A lone cysteine, next to last in the target chain, sits at the end of a helix beside a group of phenylalanines. It belongs to a putative quinol monooxygenase from Bacillus, and the binder facing it is an antibody Fv. Structures and changes in binding alike are computed here, and none is measured.

Target sequence: MIIIHAIFQVDPAKKQSFLEEIQPLLHGSREESGNVSYDLYKDTEKENVYTMVEVWKDGEAVASHNTSEHFTSFVRACL

Starting design: VH: QVQLVESGGGVAQPGRSLRLSCAASGFNLNSYIIHWVRQAPGKGLEWVAGIMLHFSVTYYTDSVKGRFTISRDNSRSTLYLDINSLRAEDTAVYYCARGDFEGGLFATKLWGLGTLVTVSS VL: DIQVTQSPSSLSAFVGDRVTITCRASQGISSFFNWYQQKPGRAPKLLISSASSLERGVPSRFTASGSGTHFTLTISSLQPEDFATYYCQQNIFLLPAAFGGGTKVDIK

Modelled complex:
């Protein structure tokens, strides 16, 4: 079982766009058979900081996720 | 003339802070992940931190989390690594490096020459 | 986190020898794996991406293979310019990128 925390410090001017862009990633990731959970949390003390908490069955599940359209599209949007 | 140039290294006492700079030329930072990788004298490579700039997506290795911060100047041609609460184990050459996203991973194809940080009392 | 163990930590070899460097990941990482070469006083150089893809300008005597937890870099006929330290790296995007401990390849 693999647990991933990804921290997003988001530019305040692009916060709405970030939250819109991440929705396909959330929905697509939860549909993957290797996904146990995939949830975005807001930091209660730090403005514009979000944490993705991901639980995957194994490294093969993470590898499949990393090549998915919903993940690669999101990565491209962040660049 | 695609390059990354680090600066801001030097000698500092424990508990102090330094700001490292990474200046990019010949390419747009927004198309890549930018990493910091360090190497203690006589030791191996240690990935420290990375950023994708459009939304400021950042990652830090556990040993520096809460002490190191990546930031960008207003021109967006220079990145900073603020290294706070310095410890002796932070002594290293710090490389700024560029990762290309292909096939679901980042491969680091462009490296700077490095800048030395020495933490001593 | 996914740990990477690299072996051997050092080796000595003659020009013309075949050498093999091994890395093992603590969990399966498919082909999300890179290899770097570093000469003294220089920045690292990418040799191999995605476990087996040779980077542009890297000599064909370098080959790499593996998937899952076991990865190898092989130099089929060692040349004088190949004496360096070699690092493997796992690179799953949403995890910290971990390097192996390195393998120093010296002239015998």
């Amino acid at each position: 079982m693999i647990i991933i925390h990804a921290i997003f410090q988001v530019d305040p001017a692009k916060k709405q766009s970030f939250l819109e862009e991440i929705q396909p990633l959330l929905h697509g990731s939860r549909e993957e058979s290797g996904n146990v959970s995939y949830d975005l949390y807001k930091d209660t003390e730090k403005e514009n900081v979000y944490t993705m908490v991901e639980v995957w069955k194994d490294g093969e599940a993470v590898a499949s996720h990393n090549t998915s359209e919903h993940f690669t599209s999101f990565v491209r949007a962040c660049l | 003339q695609v390059q990354l140039v680090e600066s801001g290294g030097g000698v500092a006492q424990p508990g102090r802070s330094l700001r490292l700079s990474c200046a990019a030329s010949g390419f747009n930072l927004n198309s890549y992940i930018i990493h910091w990788v360090r190497q203690a004298p006589g030791k191996g490579l240690e990935w420290v931190a990375g950023i994708m700039l459009h939304f400021s997506v950042t990652y830090y290795t556990d040993s520096v989390k809460g002490r190191f911060t990546i930031s960008r100047d207003n021109s967006r041609s220079t990145l900073y690594l603020d290294i706070n609460s310095l410890r002796a184990e932070d002594t290293a050459v710090y490389y700024c490096a560029r990762g290309d996203f292909e096939g679901g991973l980042f491969a680091t194809k462009l490296w700077g020459l490095g800048t030395l940080v020495t933490v001593s009392s | 986190d996914i740990q990477v163990t690299q072996s051997p930590s050092s080796l000595s070899a003659f020009v013309g020898d075949r050498v093999t460097i091994t890395c093992r990941a603590s969990q399966g990482i498919s082909s999300f794996f890179n290899w770097y070469q570093q000469k003294p006083g220089r920045a690292p150089k990418l040799l191999i991406s995605s476990a087996s893809s040779l980077e542009r300008g890297v000599p064909s005597r370098f080959t790499a293979s593996g998937s899952g937890t076991h990865f190898t870099l092989t130099i089929s006929s060692l040349q004088p310019e190949d004496f360096a330290t070699y690092y493997c790296q796992q690179n799953i995007f949403l995890l910290p990128a971990a390097f192996g401990g390195g393998t120093k390849v010296d002239i015998k």

Numbering is sequential along each chain. At the start, the first running best lays its CDR-H2 along target strand residues A6 to Q9 and against that cysteine, C78. CDR-H3 meets target T72 and V75, while the light chain covers target I2 and I4 and helical residues from V62 to V75.

## Candidate 1: CDR-H1 and CDR-H2

Looking at heavy-chain N30R/F55N, the predicted binding verdict is strongly unfavorable. F55 lies against target K14, S17, F18 and C78, whereas the small, polar asparagine keeps only C78. Position 30 grazes target L79 before and after. Losing the ring is the likelier cause, although the pair does not isolate it.

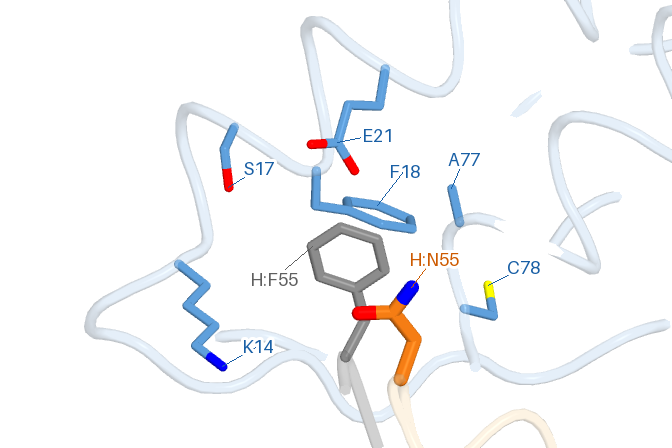
Heavy-chain F55N beside target K14, S17, F18 and C78, with the old side chain gray, the new one orange and target residues blue. The close-ups each come from a single predicted structure, whose polar contacts are dashed; some don't hold up in repeat predictions, and the text doesn't count them.

## Candidate 2: Heavy-chain 30 and 52

Modeling suggests that, upon heavy-chain N30S/M52Q, the binder loses much of its affinity. M52 rests on target C78 and L79, but glutamine only brushes C78, and S30 stays peripheral. An amide probably suits these nonpolar neighbors poorly, though either edit could contribute.

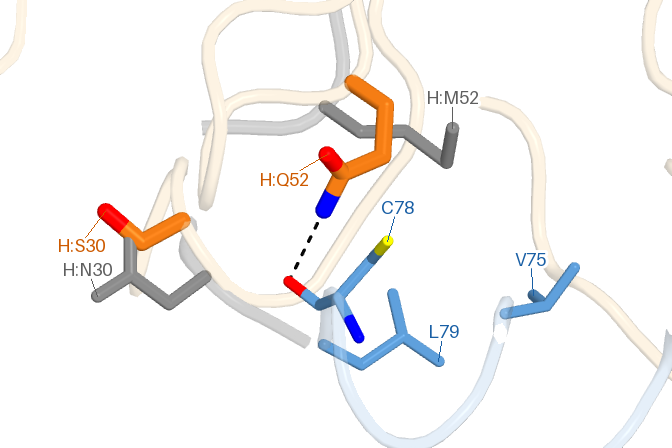
Heavy-chain M52Q and N30S near target V75, C78 and L79.

## Candidate 3: CDR-H2 and CDR-L1

The variant with heavy-chain F55I and light-chain G28K is predicted to be less able to bind. I55 keeps target C78 and finds F8 and F74, but gives up K14, S17 and F18. K28 gains contact and a backbone hydrogen bond with target E60. These additions apparently fail to make up for the ring.

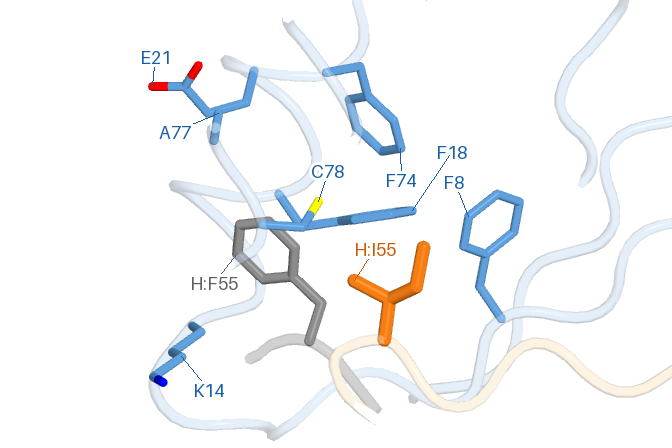
Heavy-chain F55I among target F8, K14, F18, F74 and C78.

## Candidate 4: Heavy-chain 56

Relative to the running best, heavy-chain S56L seems in the model to disfavor complex formation. Both residues touch target Q9 and pair with its backbone, so the contacts do not explain the loss. A larger, greasy side chain may be ill suited beside this polar residue.

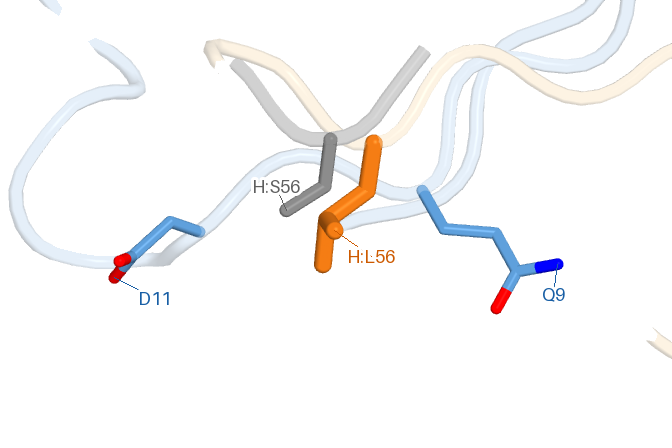
Heavy-chain S56L beside target Q9 and D11.

## Candidate 5: Heavy-chain 52

For heavy-chain M52D, the computed verdict is strongly unfavorable. Methionine covers target C78 and L79, but with aspartate the complex cannot be placed reliably, so its contacts are unknown. Burying a carboxylate against nonpolar groups would plausibly carry a steep cost in lost hydration.

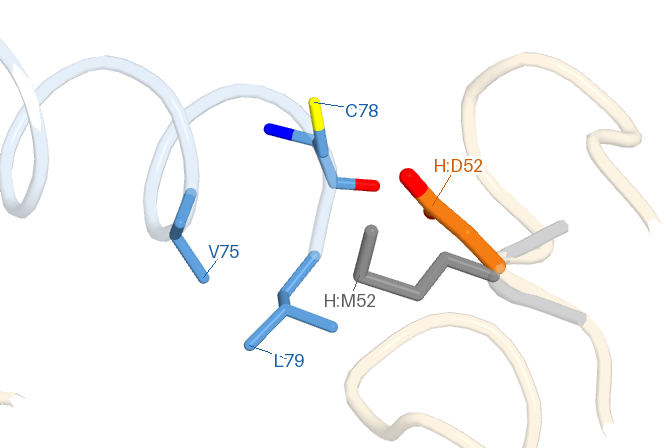
Heavy-chain M52D with target V75, C78 and L79.

## Candidate 6: Heavy-chain 55

Modeling suggests that heavy-chain F55Q costs the binder affinity. Like asparagine, glutamine retains target C78 and lets go of K14, S17 and F18. This edit stands alone, strengthening the inference that the site prefers a broad nonpolar face to an amide.

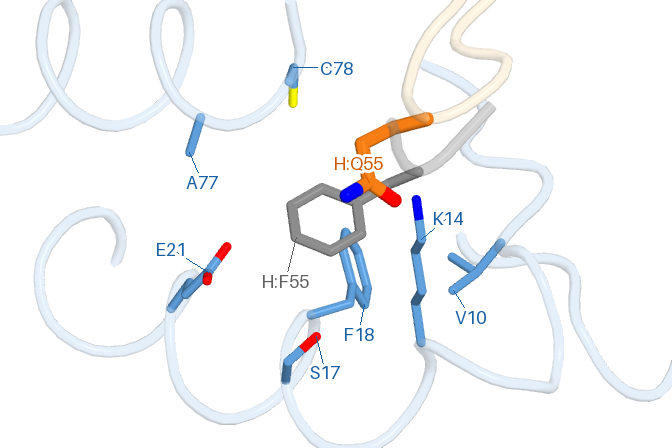
Heavy-chain F55Q near target K14, S17, F18 and C78.

## Candidate 7: CDR-L1

The light-chain G28R/F32L variant is expected to bind about as well as the running best, which stays in place. F32 spans target A63, N66 and T67, while leucine merely skims V62 and N66. R28 adds a backbone hydrogen bond to target G59, and CDR-H2 trades its backbone bonds with target I7 and Q9 for ones to D11 and K14. Gains and losses may cancel.

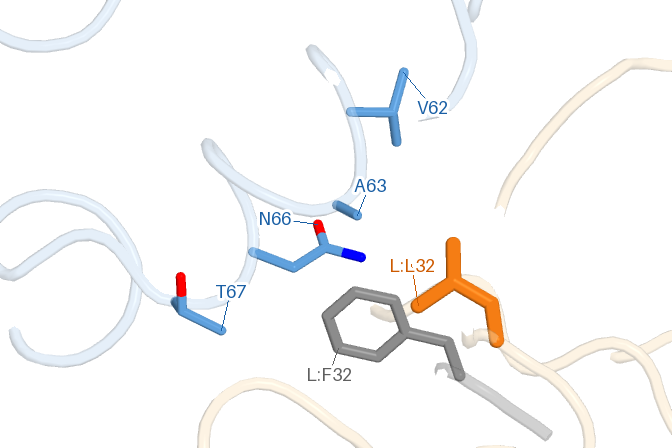
Light-chain F32L facing target V62, A63, N66 and T67.

## Candidate 8: CDR-H2 and CDR-L3

Relative to the running best, heavy-chain S56T with light-chain I92L/L94P is predicted to favor complex formation. T56 preserves the pairing with target Q9, and threonine generally suits an extended backbone. L92 reaches target A63 as well as V62. P94 meets target I4 in place of A6 and F71, and may stiffen its loop. No edit can be credited separately, and all three are carried forward.

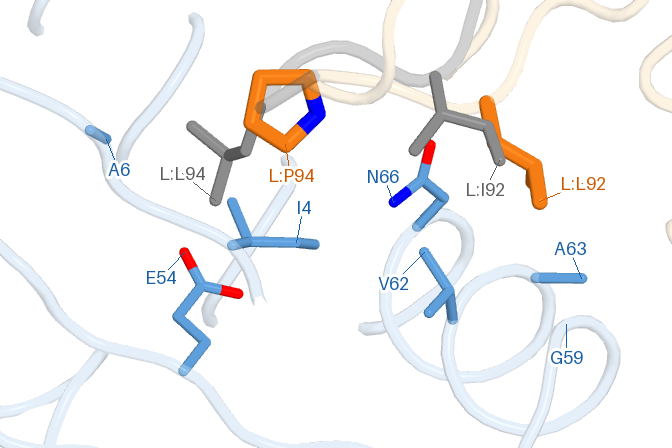
Light-chain I92L and L94P near target I4, A6, V62 and A63.

## Candidate 9: CDR-H3, CDR-L1 and CDR-L3

Looking at heavy-chain L105G with light-chain F33L/L95T, the predicted verdict is neutral. Positions 105 and 33 make no lasting target contact in either form, and T95 touches target I4 as leucine does. Heavy-chain G104 gains a backbone hydrogen bond to target N66, without evident benefit. The edits are not kept.

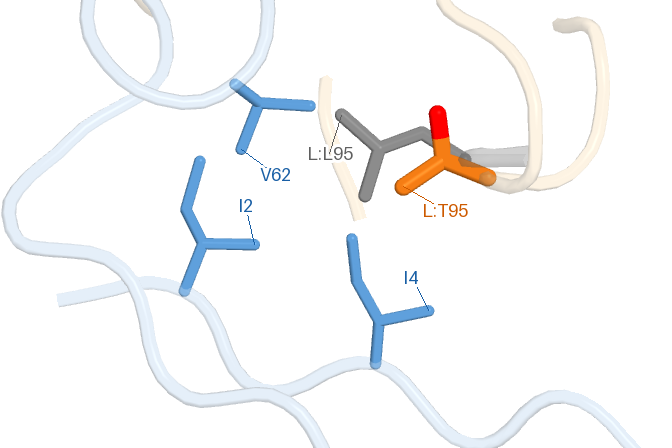
Light-chain L95T beside target I2, I4 and V62.

## Candidate 10: Heavy-chain 52 and 57

Modeling suggests that, upon heavy-chain M52I/V57F, the binder gains affinity. V57 touches only target F8, whereas the larger ring covers A6 too. I52 meets target C78 and L79 more lightly than methionine but stays nonpolar, and heavy-chain F106 now reaches L79. Broader coverage of the strand is a plausible, unisolated explanation. Both edits join the running best.

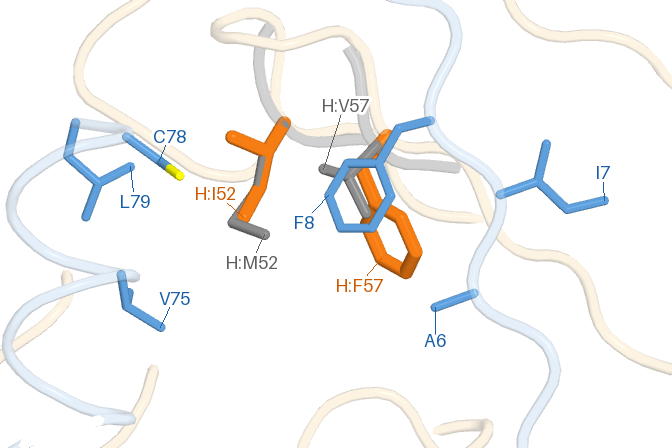
Heavy-chain V57F and M52I with target A6, F8, C78 and L79.

## Candidate 11: CDR-H2, CDR-L1 and CDR-L3

The variant with heavy-chain H54Q and light-chain S30R/F93I is predicted to bind less well. Q54 keeps target C78 and hydrogen-bonds to K14, though it and neighboring F55 lose their packing against that lysine. R30 turns a faint contact with target E60 into a salt bridge, and I93 retains target N66 and F71. The contacts identify no clear culprit, but the new salt bridge does not carry the set.

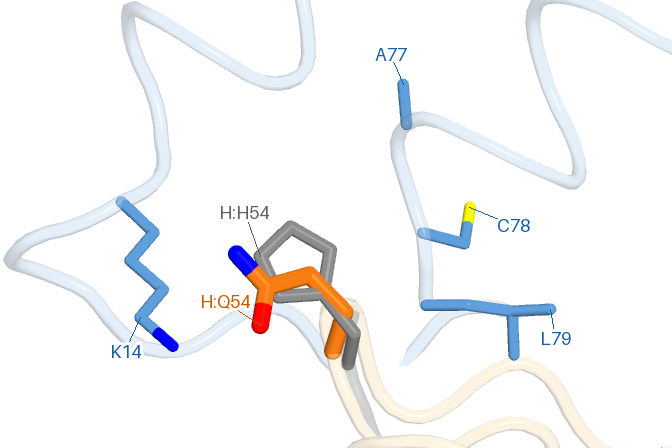
Heavy-chain H54Q beside target K14, C78 and L79.

## Candidate 12: Heavy-chain 55

Relative to the running best, heavy-chain F55L seems in the model to disfavor complex formation. Leucine holds target F74 and C78 and adds F8, but loses K14 and F18, much as isoleucine does. CDR-H3 also loses touch with target T72 and part of its hold on L79. Hydrophobicity alone appears insufficient without the ring's reach and flat shape.

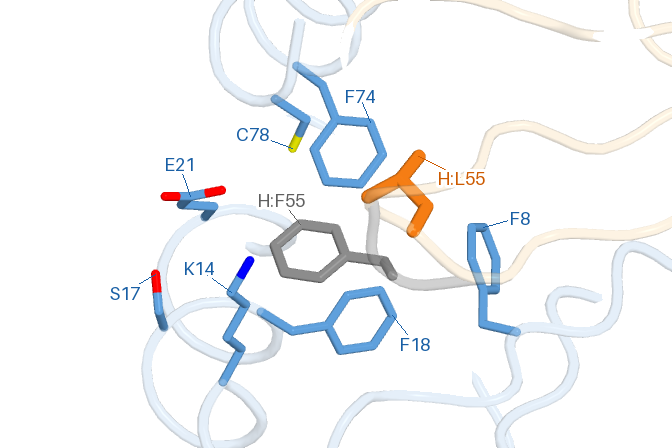
Heavy-chain F55L among target F8, K14, F18, F74 and C78.

## Candidate 13: CDR-H3

For heavy-chain F101Y, the computed verdict is favorable, and the edit is carried forward. Tyrosine keeps the ring against target V75, R76 and L79 while releasing T72. Elsewhere, heavy-chain T56 gains a hydrogen bond to the backbone of target Q9. No bond appears for the new hydroxyl, so the local contacts leave the gain unexplained.

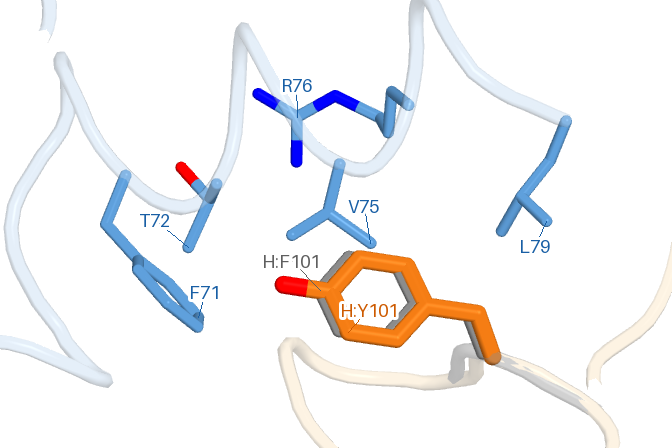
Heavy-chain F101Y beside target T72, V75, R76 and L79.

## Candidate 14: CDR-H2 and CDR-L1

Modeling suggests that, with heavy-chain I52Y and light-chain F32I, affinity falls sharply. Y52 keeps target C78 and hydrogen-bonds to the backbone of V75, but its bulk may crowd the site, since heavy-chain F106 loses target L79. I32 retains target A63 and gives up N66 and T67. Leucine at 32 is tolerated in another combination, which tentatively points toward the tyrosine.

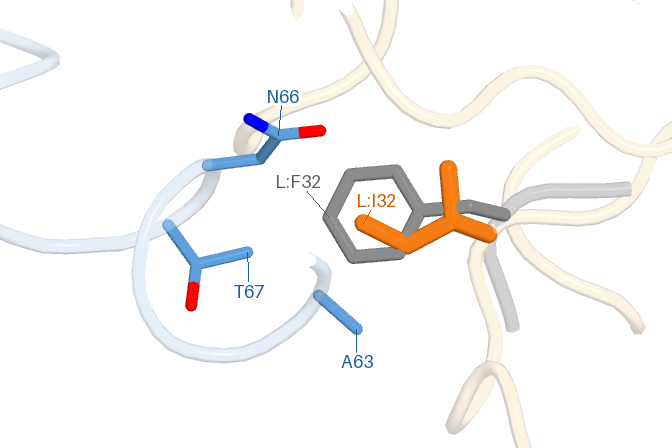
Light-chain F32I facing target A63, N66 and T67.

## Candidate 15: CDR-H2 and CDR-H3

The heavy-chain H54N/T56S/F106Y variant is expected to be far less able to bind. N54 hydrogen-bonds to target K14 and adds a bond to the backbone of C78. S56 loses the hydrogen bonds to target Q9, whose backbone pairs with heavy-chain F55 instead. Y106 no longer settles on target V75 and L79, perhaps because its hydroxyl fits badly there. Any of these shifts may contribute.

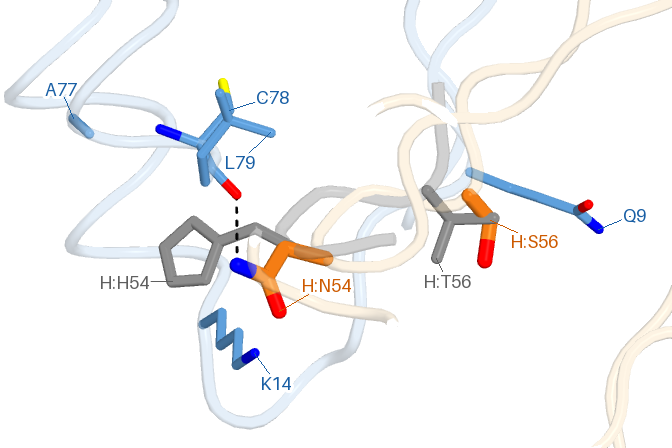
Heavy-chain H54N and T56S near target Q9, K14 and C78.

## Candidate 16: CDR-H1, CDR-H2 and CDR-L1

Relative to the running best, heavy-chain S31I/T56N with light-chain S30K is predicted to disfavor complex formation strongly. I31 firms up a slight contact with target L79, N56 preserves the bonds to target Q9, and K30 gains contact with target A63 and a hydrogen bond to S64. These contacts do not account for the decline.

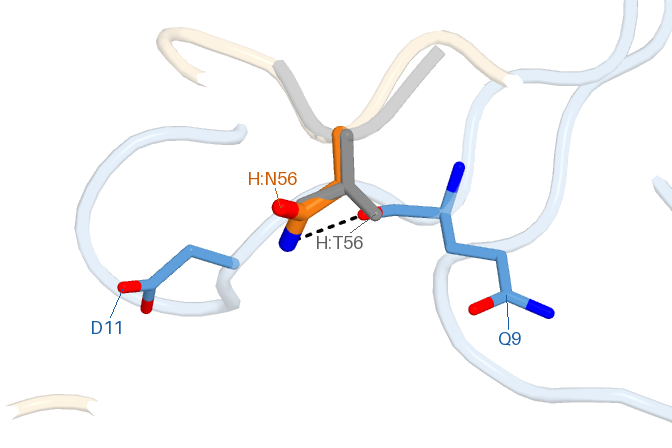
Heavy-chain T56N beside target Q9 and D11.

## The final design and its site

Candidate 13 is the overall best, carrying heavy-chain M52I/S56T/V57F/F101Y and light-chain I92L/L94P. It is predicted to bind far better than the start, with a confidently modeled interface.

Final design: VH: QVQLVESGGGVAQPGRSLRLSCAASGFNLNSYIIHWVRQAPGKGLEWVAGIILHFTFTYYTDSVKGRFTISRDNSRSTLYLDINSLRAEDTAVYYCARGDYEGGLFATKLWGLGTLVTVSS VL: DIQVTQSPSSLSAFVGDRVTITCRASQGISSFFNWYQQKPGRAPKLLISSASSLERGVPSRFTASGSGTHFTLTISSLQPEDFATYYCQQNLFPLPAAFGGGTKVDIK

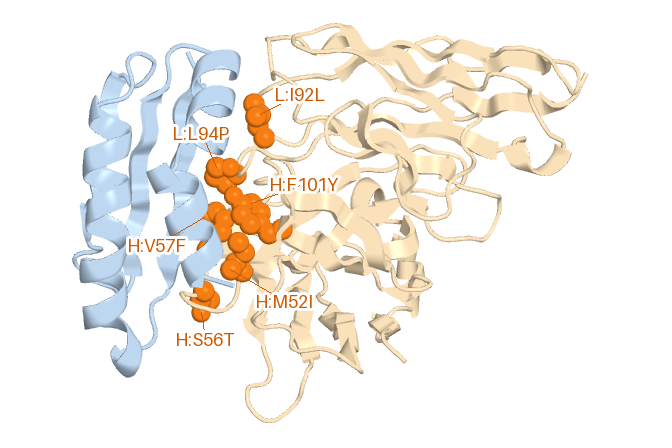
The whole final complex, with the target pale blue, the binder pale orange and side chains that differ from the start as orange spheres.

The predictions favor phenylalanine at heavy-chain 55, bridging target K14, F18, F74 and C78, with a nonpolar residue of moderate size at heavy-chain 52. Along the target strand, they favor backbone pairing from heavy-chain 56 and 58, a small hydroxyl side chain at 56 and, as part of a paired edit, a ring at 57 over A6 and F8. Target V75 and L79 suit tyrosine at heavy-chain 101 and phenylalanine at 106. In the favored design, nonpolar light-chain residues 92 to 95 cover target I4, V62, A63 and F71, while light-chain F32 lies across A63, N66 and T67.

The predictions argue against amide or aliphatic replacements at heavy-chain 55, charge at 52 and leucine at 56, and less certainly against glutamine or tyrosine at 52. Added hydrogen bonds and salt bridges are no dependable route to higher predicted affinity, especially when nonpolar contact is lost alongside them.